# Mutating a minibinder against 2-C-methyl-D-erythritol 2,4-cyclodiphosphate synthase

The target is 2-C-methyl-D-erythritol 2,4-cyclodiphosphate synthase from Burkholderia cenocepacia.

Target sequence: MDFRIGQGYDVHQLVEGRPLIIGGVTIPYERGLLGHSDADVLLHAITDALFGAAALGDIGRHFSDTDAAFKGADSRVLLRACAERVKAAGFTIQNVDSTVIAQAPKLAPHIDGMRANIAADLGLPLERVNVKAKTNEKLGYLGRGEGIEAQAAALLVKQGG

Starting binder: SKEEKLKLYAQQMKLFFKNMPDLYENVKKLLLAKGFSEEEAKEKAMKMVEKHHKAFMKEFKEMMSR

The predicted pose of the binder on its target:
């Protein structure tokens, strides 16, 4: 079996006046993540992990700000487009694991919704998608609540190989 | 400001409920593909959506009370 592994990383600044969206879930909070899109840090990390595992580059190479096809698209649209490109390149997606690091708000009540969104977008059973939430133990900029970070890992199998 | 907070609250509510029908259908589809019956998939998908909705409303009300 031709297994391929990829990892992804993303971080966004927490700012006032934006909705907080993680894993496609809107989370009640007075601050949200800064970015040109909906700034969904978890979906971006997963997208990068998938492209990395396929050796297709990263999210920025595929979804440029100047690409009219993706202008105004939310991060779930980008994730689905990523999954299509990975599958078209001859891979099947096996599983995804991830970690979200946020000092606040609590993410535990939202994990199942995030898993459902990701599983649907990738065409995976729920049992093949995992999301973990941690604080940064009040350390550094993450611990001070200045941003939220996500890490992801993805496993692919090359079809026909 | 208070006006900016109310605008954010309305946006959060709108975004959350916009996606609820898709969540139900997608969860049901995933459960059917796993081999659950139509009746079991409907029941489990509705329970997941209800739990998701309850968590949002609880936290949304807590945020507004601060």
């Amino acid at each position: 079996m031709d297994f391929r592994i990829g990892q992804g990383y993303d971080v966004h600044q927490l700012v006032e006046g934006r909705p907080l969206i993680i894993g496609g879930v809107t989370i009640p909070y007075e601050r949200g993540l800064l970015g040109h899109s909906d700034a969904d840090v978890l979906l971006h990390a997963i997208t990068d992990a998938l492209f990395g595992a396929a050796a297709l580059g990263d999210i920025g190479r595929h979804f440029s700000d100047t690409d009219a096809a993706f202008k105004g698209a939310d991060s779930r649209v980008l994730l689905r487009a990523c999954a299509e490109r990975v599958k078209a390149a001859g891979f099947t997606i096996q599983n995804v694991d991830s970690t979200v690091i946020a000092q606040a708000p609590k993410l535990a009540p939202h994990i199942d919704g995030m898993r459902a969104n990701i599983a649907a977008d990738l065409g995976l059973p729920l049992e093949r998608v995992n999301v973990k939430a941690k604080t940064n133990e009040k350390l550094g900029y993450l611990g001070r609540g200045e941003g939220i970070e996500a890490q992801a890992a993805a496993l692919l199998v090359k079809q026909g190989g | 400001s208070k006006e900016e907070k109310l605008k954010l609250y309305a946006q959060q509510m709108k975004l959350f409920f916009k996606n609820m029908p898709d969540l139900y259908e997608n969860v049901k589809k995933l459960l059917l593909a796993k081999g659950f019956s139509e009746e079991e998939a409907k029941e489990k998908a509705m329970k997941m959506v209800e739990k998701h909705h309850k968590a949002f409303m609880k936290e949304f009300k807590e945020m507004m009370s601060r």

All structures and outcomes here are computed predictions, untested by experiment.

Design 1. Y9K+N19Q lowers predicted affinity relative to the starting binder, the first running best. Binder N19 only grazes target G24, whereas Q19 hydrogen bonds to G24 and T26 in a target loop. However, binder positions 9 and 63 both lose touch with target E30, which may outweigh the new bonds.

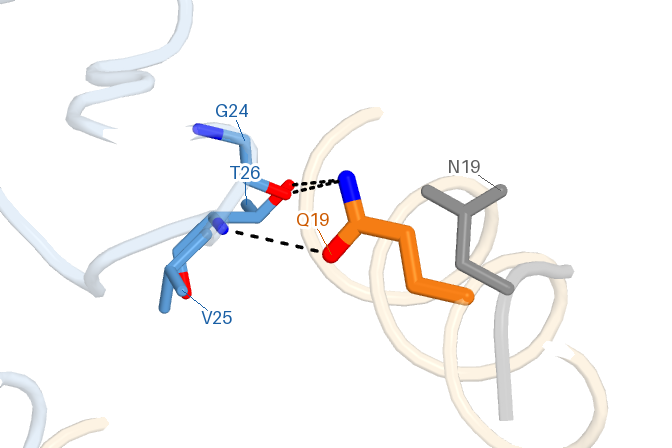
N19Q beside target G24, V25 and T26, with the old side chain gray, the new one orange and target residues blue. The close-ups each come from a single predicted structure, whose polar contacts are dashed; the text follows the consensus of the predictions, so the two can differ.

Design 2. With L15V+N19K+F56T, the binder is expected to bind far less tightly. It has no reliable placement on the target. Binder L15 had rested on target P19 and T26, and binder F56 on target P28, so the smaller side chains plausibly leave these prolines poorly covered.

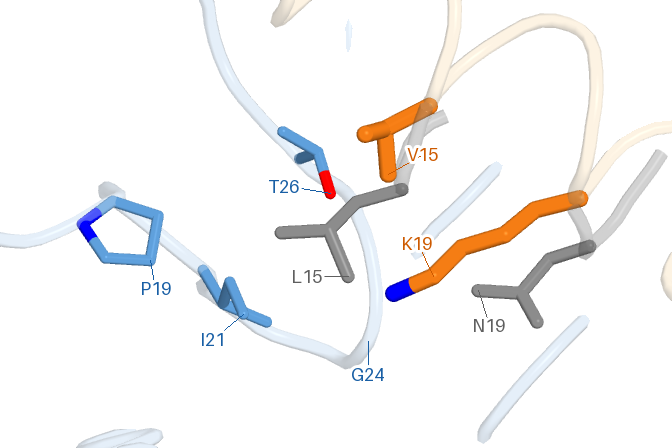
L15V and N19K near target P19, I21, G24 and T26.

Design 3. Against the running best, Q12F+N19Y is predicted to be much worse. No convincing complex emerges. Phenylalanine cannot reproduce the hydrogen bond from binder Q12 to the backbone of target Y29, and two added rings may crowd the loop.

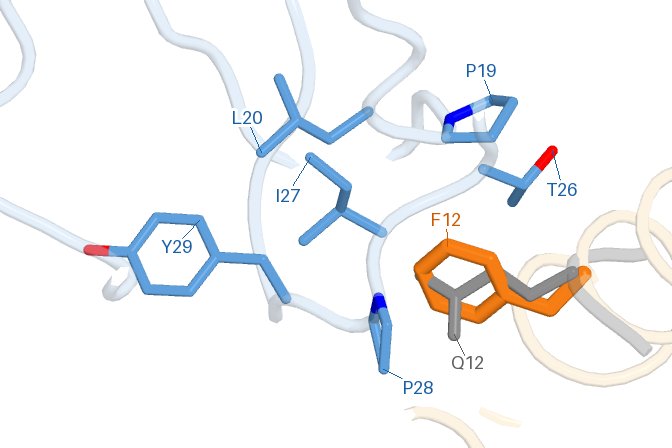
Q12F with target P19, L20 and T26 through Y29.

Design 4. If the binder is given Q12Y+N26V, it is predicted to bind far worse. Binder Y12 packs more broadly than glutamine and hydrogen bonds to the target backbone at L20, I27 and Y29, while binder V26 adds target A116. Binder L8, Q11 and L30 lose target E30, P19 and A119, respectively. The bulky ring may shift the first helix, but the contacts do not clearly explain so large a drop.

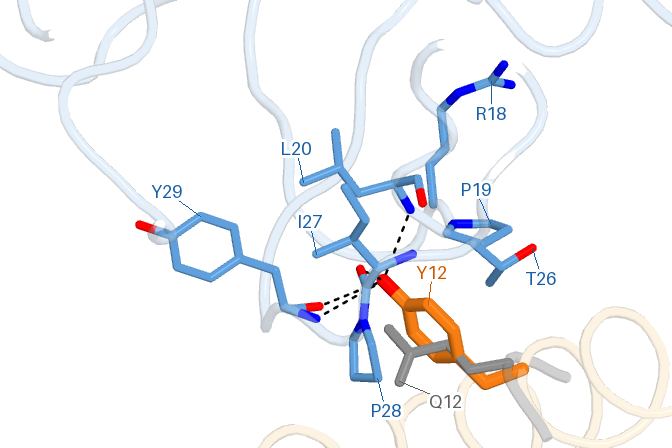
Q12Y amid target R18 through L20 and T26 through Y29.

Design 5. K2E+N19E+F60M improves predicted affinity and becomes the running best. Where asparagine hardly reached the loop, binder E19 lies against target V25 and T26 and hydrogen bonds to both the backbone and side chain of that threonine. A carboxylate is well suited to accepting such bonds. Binder E2 makes no lasting contact and M60 still covers target P28, so position 19 is the likeliest contributor, though it is not tested alone.

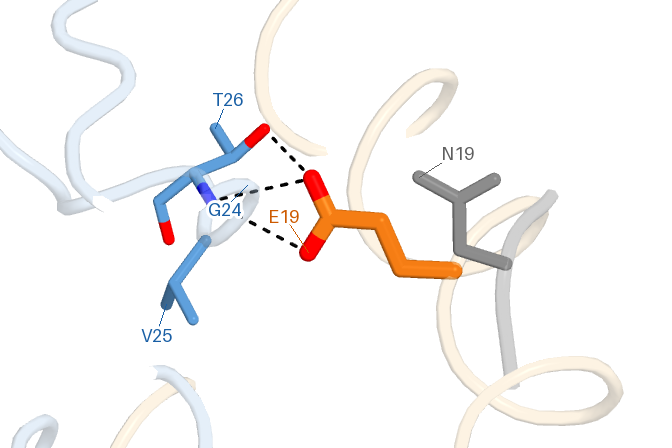
N19E beside target G24, V25 and T26.

Design 6. With Q12M+V27M+M63E, the binder is expected to bind about as tightly, so the running best stands. Binder M12 trades a hydrogen bond for nonpolar contact with target P19 and P28. Binder M27 reaches target L126, and binder E63 bonds to the backbone of target E30. Meanwhile, target D112 loses binder M48 and gains binder H52. These exchanges appear to cancel.

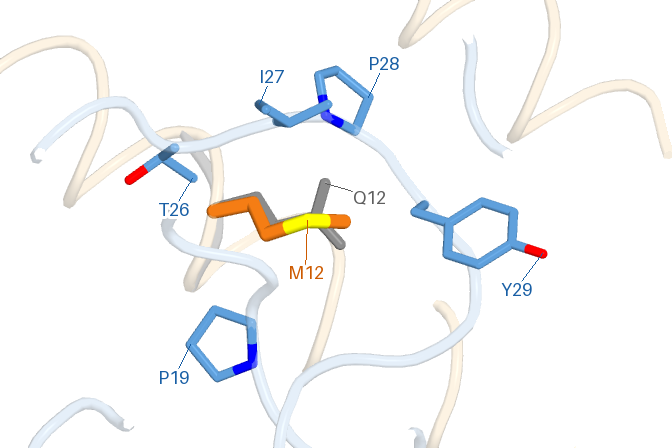
Q12M with target P19 and T26 through Y29.

Design 7. Compared with the running best, Q11V+E19Q is computed to be worse. Binder V11 still meets target P19. Binder Q19 hydrogen bonds to the loop but lacks glutamate's packing against target V25 and T26. A salt bridge from binder D22 to target R76 and a hydrogen bond from binder E59 to target H110 also disappear, and any of these losses could contribute.

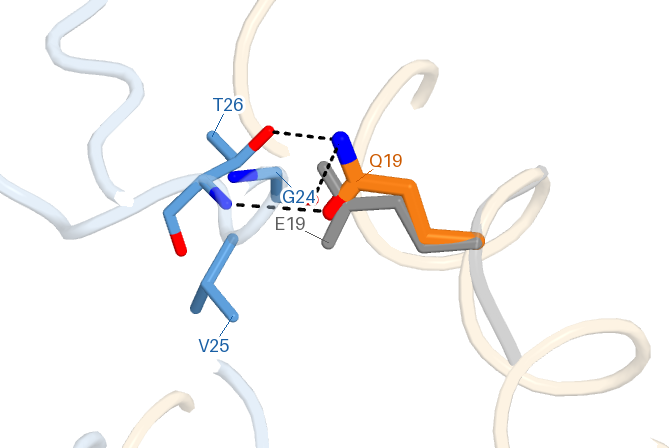
E19Q beside target G24, V25 and T26.

Design 8. Given N26W+L30Q+E59I, the binder is predicted to bind much more weakly. Its position becomes uncertain. Binder N26 and L30 had covered target A119, A120 and L126, a nonpolar patch that may suit neither a very large ring nor a polar replacement for leucine.

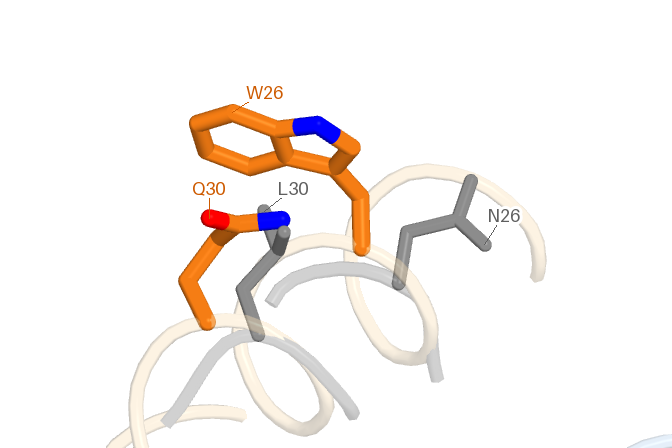
L30Q and N26W, with the old binder laid onto the new pose.

Design 9. V27F+E59I+M60Y leaves predicted affinity about level and is not kept. Binder F27 reaches D112 and A116 on a target helix that valine only brushed. In return, binder I59 gives up target H110, and binder Y60 scarcely meets target P28. Gains on the helix seem to offset those losses.

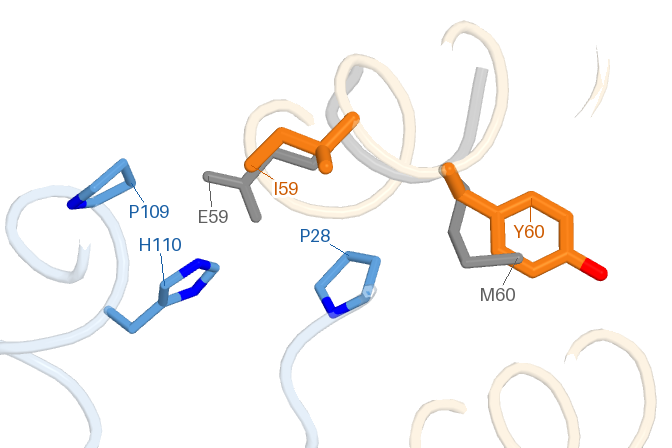
E59I and M60Y near target P28, P109 and H110.

Design 10. With Q12M+M48F+M63E, the binder is expected to bind more tightly, and all three mutations carry forward. Binder M48 touched only target D112, whereas F48 spreads across target D112, G113 and A116. Glycine and alanine leave a shallow surface where a ring can lie. Binder M12 and E63 behave much as in the neutral design 6, although E63 sits near the like charge of target E30. That comparison points toward F48, but the two designs also differ at position 27.

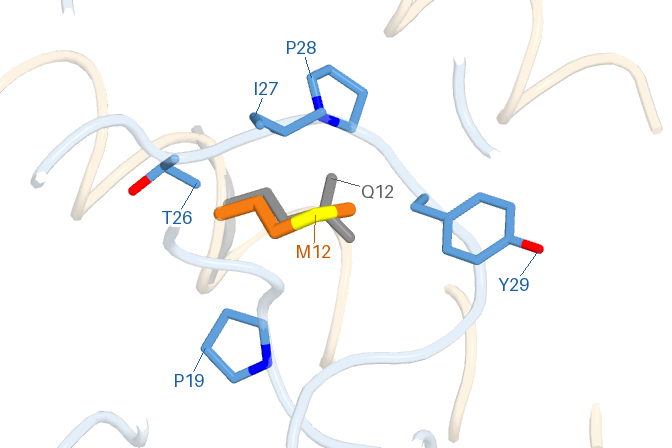
Q12M against target P19 and T26 through Y29.

Design 11. Relative to the running best, M13F+F48L+E63L is predicted to be far worse. No dependable binding mode is found. Losing the ring that covered target G113 and A116 is one possible cause. Binder L63 also cannot make glutamate's hydrogen bond, and F13, at a position with no stable target contact, might disturb the binder itself.

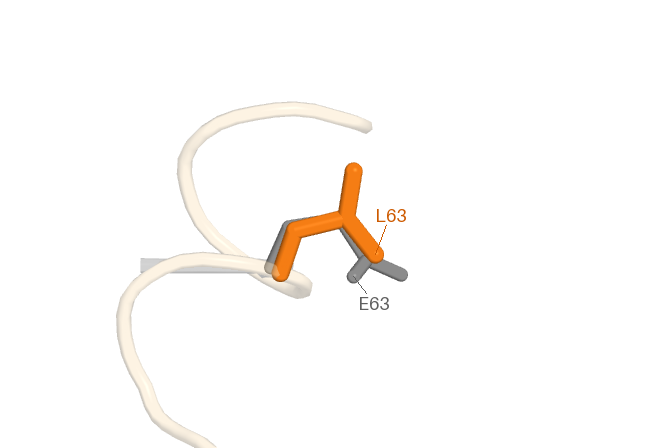
E63L, with the old binder superimposed on the new pose.

Design 12. If the binder receives M12Q+E19Q+F48M, its modelled binding is much weaker. Binder Q12 recovers its bond to target Y29, and binder Q19 retains packing and hydrogen bonds along the loop. Binder M48, however, leaves target G113 and A116, while binder H52 and E59 lose packing against target V25 and H110, respectively. A less well seated second helix could explain the drop, as could the loss of charge at position 19.

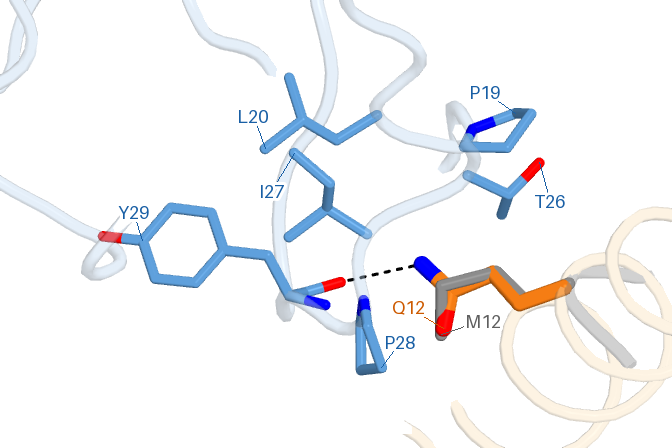
M12Q with target P19, L20 and T26 through Y29.

Design 13. N26R+H52Y+F56S sharply reduces predicted affinity. The binder cannot be placed with confidence. Serine removes the ring that lay over target T26 and P28, while the larger arginine and tyrosine may fit poorly beside target A120 and V25.

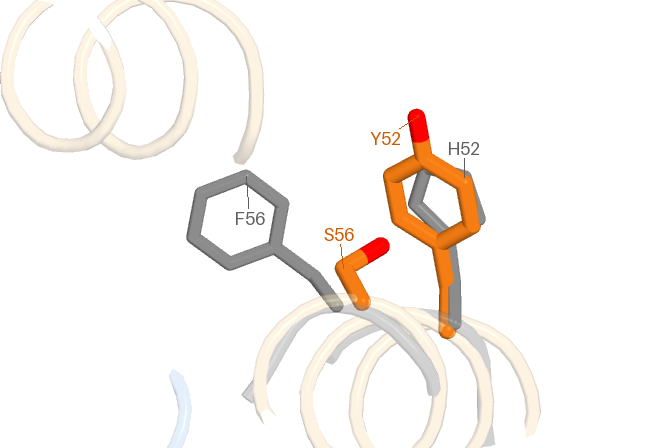
H52Y and F56S, with the old binder laid onto the new pose.

Design 14. With V27M+E59A, tighter binding is expected, and this becomes the running best. The longer binder M27 reaches the hydrophobic target L126. Binder A59 keeps target P28 but releases target H110, and binder A55 settles against target P109. A small residue at 59 may let the second helix sit closer. Since V27M also appears in the neutral design 6, neither mutation can take sole credit.

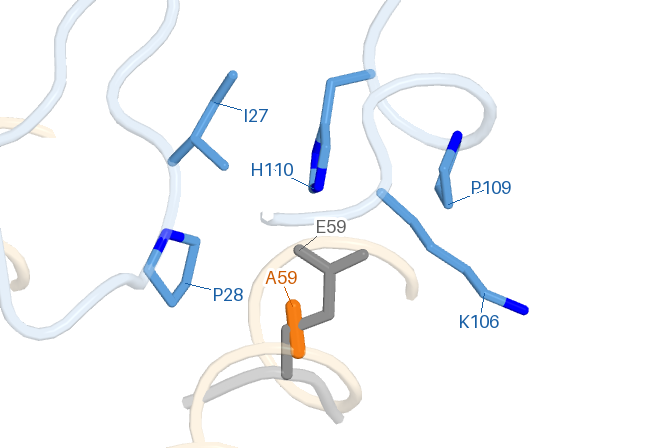
E59A near target I27, P28, K106, P109 and H110.

Design 15. Set against the running best, S1G+E4K+Q11K is predicted to be roughly equivalent and is not kept. Binder positions 1 and 4 stay off the interface, and K11 leans on target P19 as glutamine did. A new salt bridge from binder K5 to target E30 brings no evident benefit, perhaps because water competes for both charges.

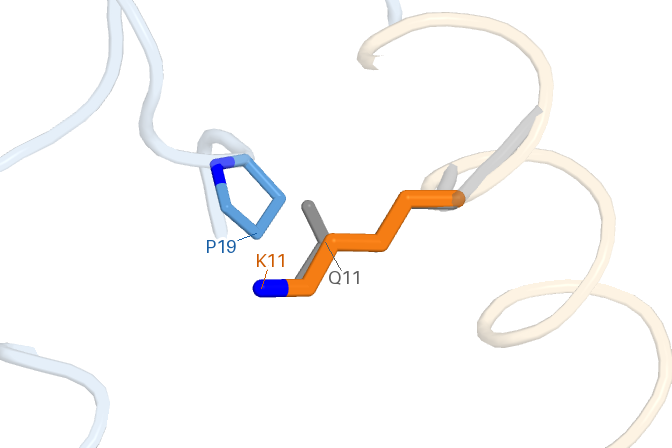
Q11K beside target P19.

Design 16. Given L15T+M60V, the binder is expected to bind far worse. Binder V60 still touches target P28, but the short, polar T15 loses target P19 and only skims target T26. Binder L8 and Q11 also come away from target P19. This suggests that leucine at 15 anchors this stretch of helix, consistent with design 2.

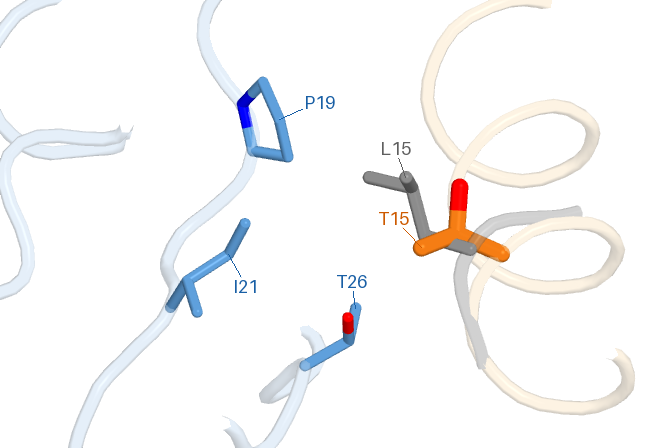
L15T near target P19, I21 and T26.

Design 17. M12Q+D22E+E63L roughly maintains predicted affinity, leaving the running best in place. Binder Q12 exchanges proline packing for its bond to the backbone of target Y29. Binder E22 preserves the salt bridge to target R76, though near the negative target D121, and binder L63 lies along target P28 through E30. These positions seem to allow some latitude.

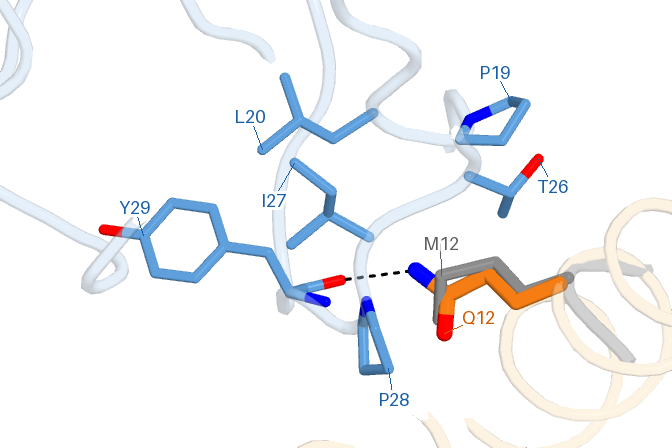
M12Q amid target P19, L20 and T26 through Y29.

Design 18. With E19V+H52F+A59Y, the binder is expected to bind much less tightly. The modelled complex is unreliable. Valine cannot supply glutamate's hydrogen bonds to target T26, and the larger residues at binder positions 52 and 59 may push the second helix off target V25 and P28.

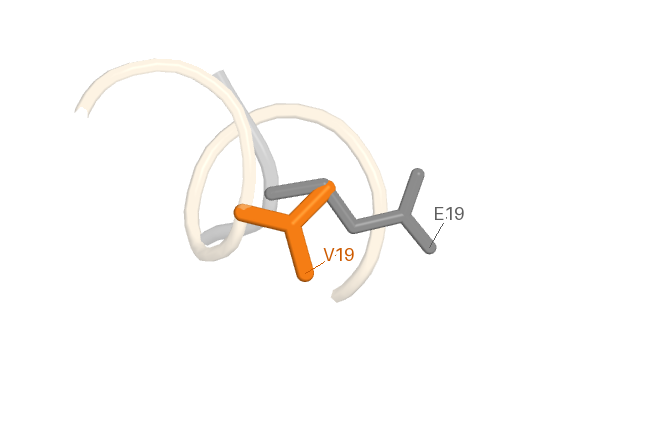
E19V, with the old binder overlaid on the new pose.

Design 19. Next to the running best, E19W+A55F+F56P is computed to be far worse. No trustworthy arrangement results. Tryptophan removes the carboxylate that gripped target T26, phenylalanine may crowd target P109, and proline both removes an aromatic contact and risks kinking the binder's second helix.

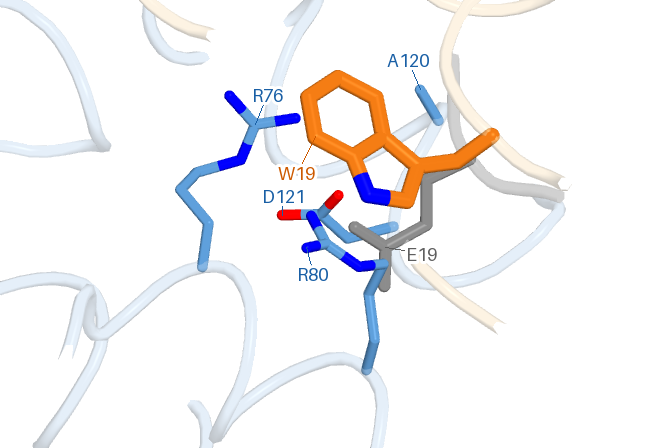
E19W, with the old binder laid onto the new pose, near target R76, R80, A120 and D121.

The best overall is design 14, predicted to bind far better than the start. It carries K2E+Q12M+N19E+V27M+M48F+E59A+F60M+M63E.

Final binder: SEEEKLKLYAQMMKLFFKEMPDLYENMKKLLLAKGFSEEEAKEKAMKFVEKHHKAFMKAMKEEMSR

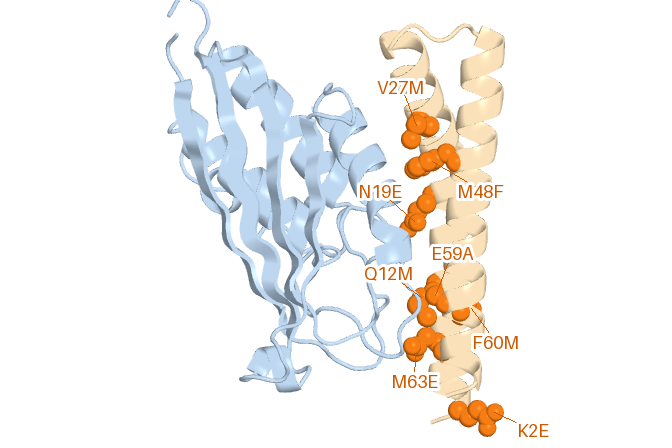
The final complex, with the target pale blue, the binder pale orange and side chains that differ from the start as orange spheres.

The predictions favor a binder that covers both the target loop from R18 to E30 and the helical surface from P109 to A120, though each position's role is inferred from grouped mutations. On the loop, they favor hydrophobic cover for target P19, T26 and P28, chiefly from binder L15 and F56, supported by L8 and M60, with binder H52 against target V25. Glutamate is preferred at binder position 19, where it both packs and hydrogen bonds at target T26. Binder position 12 accepts methionine or glutamine, and 63 appears to accept glutamate or leucine.

On the helical side, they favor phenylalanine at binder position 48 over target D112 and A116, nonpolar M27 and L30 against target L126, and alanines at 55 and 59. An acidic residue at binder position 22 pairs with target R76. They disfavor designs that shrink binder L15, F48 or F56, place aromatic rings at 12 or 19, put very large residues at 26, or introduce proline into the second helix. Extra hydrogen bonds are no assurance of better predicted binding when existing packing is lost.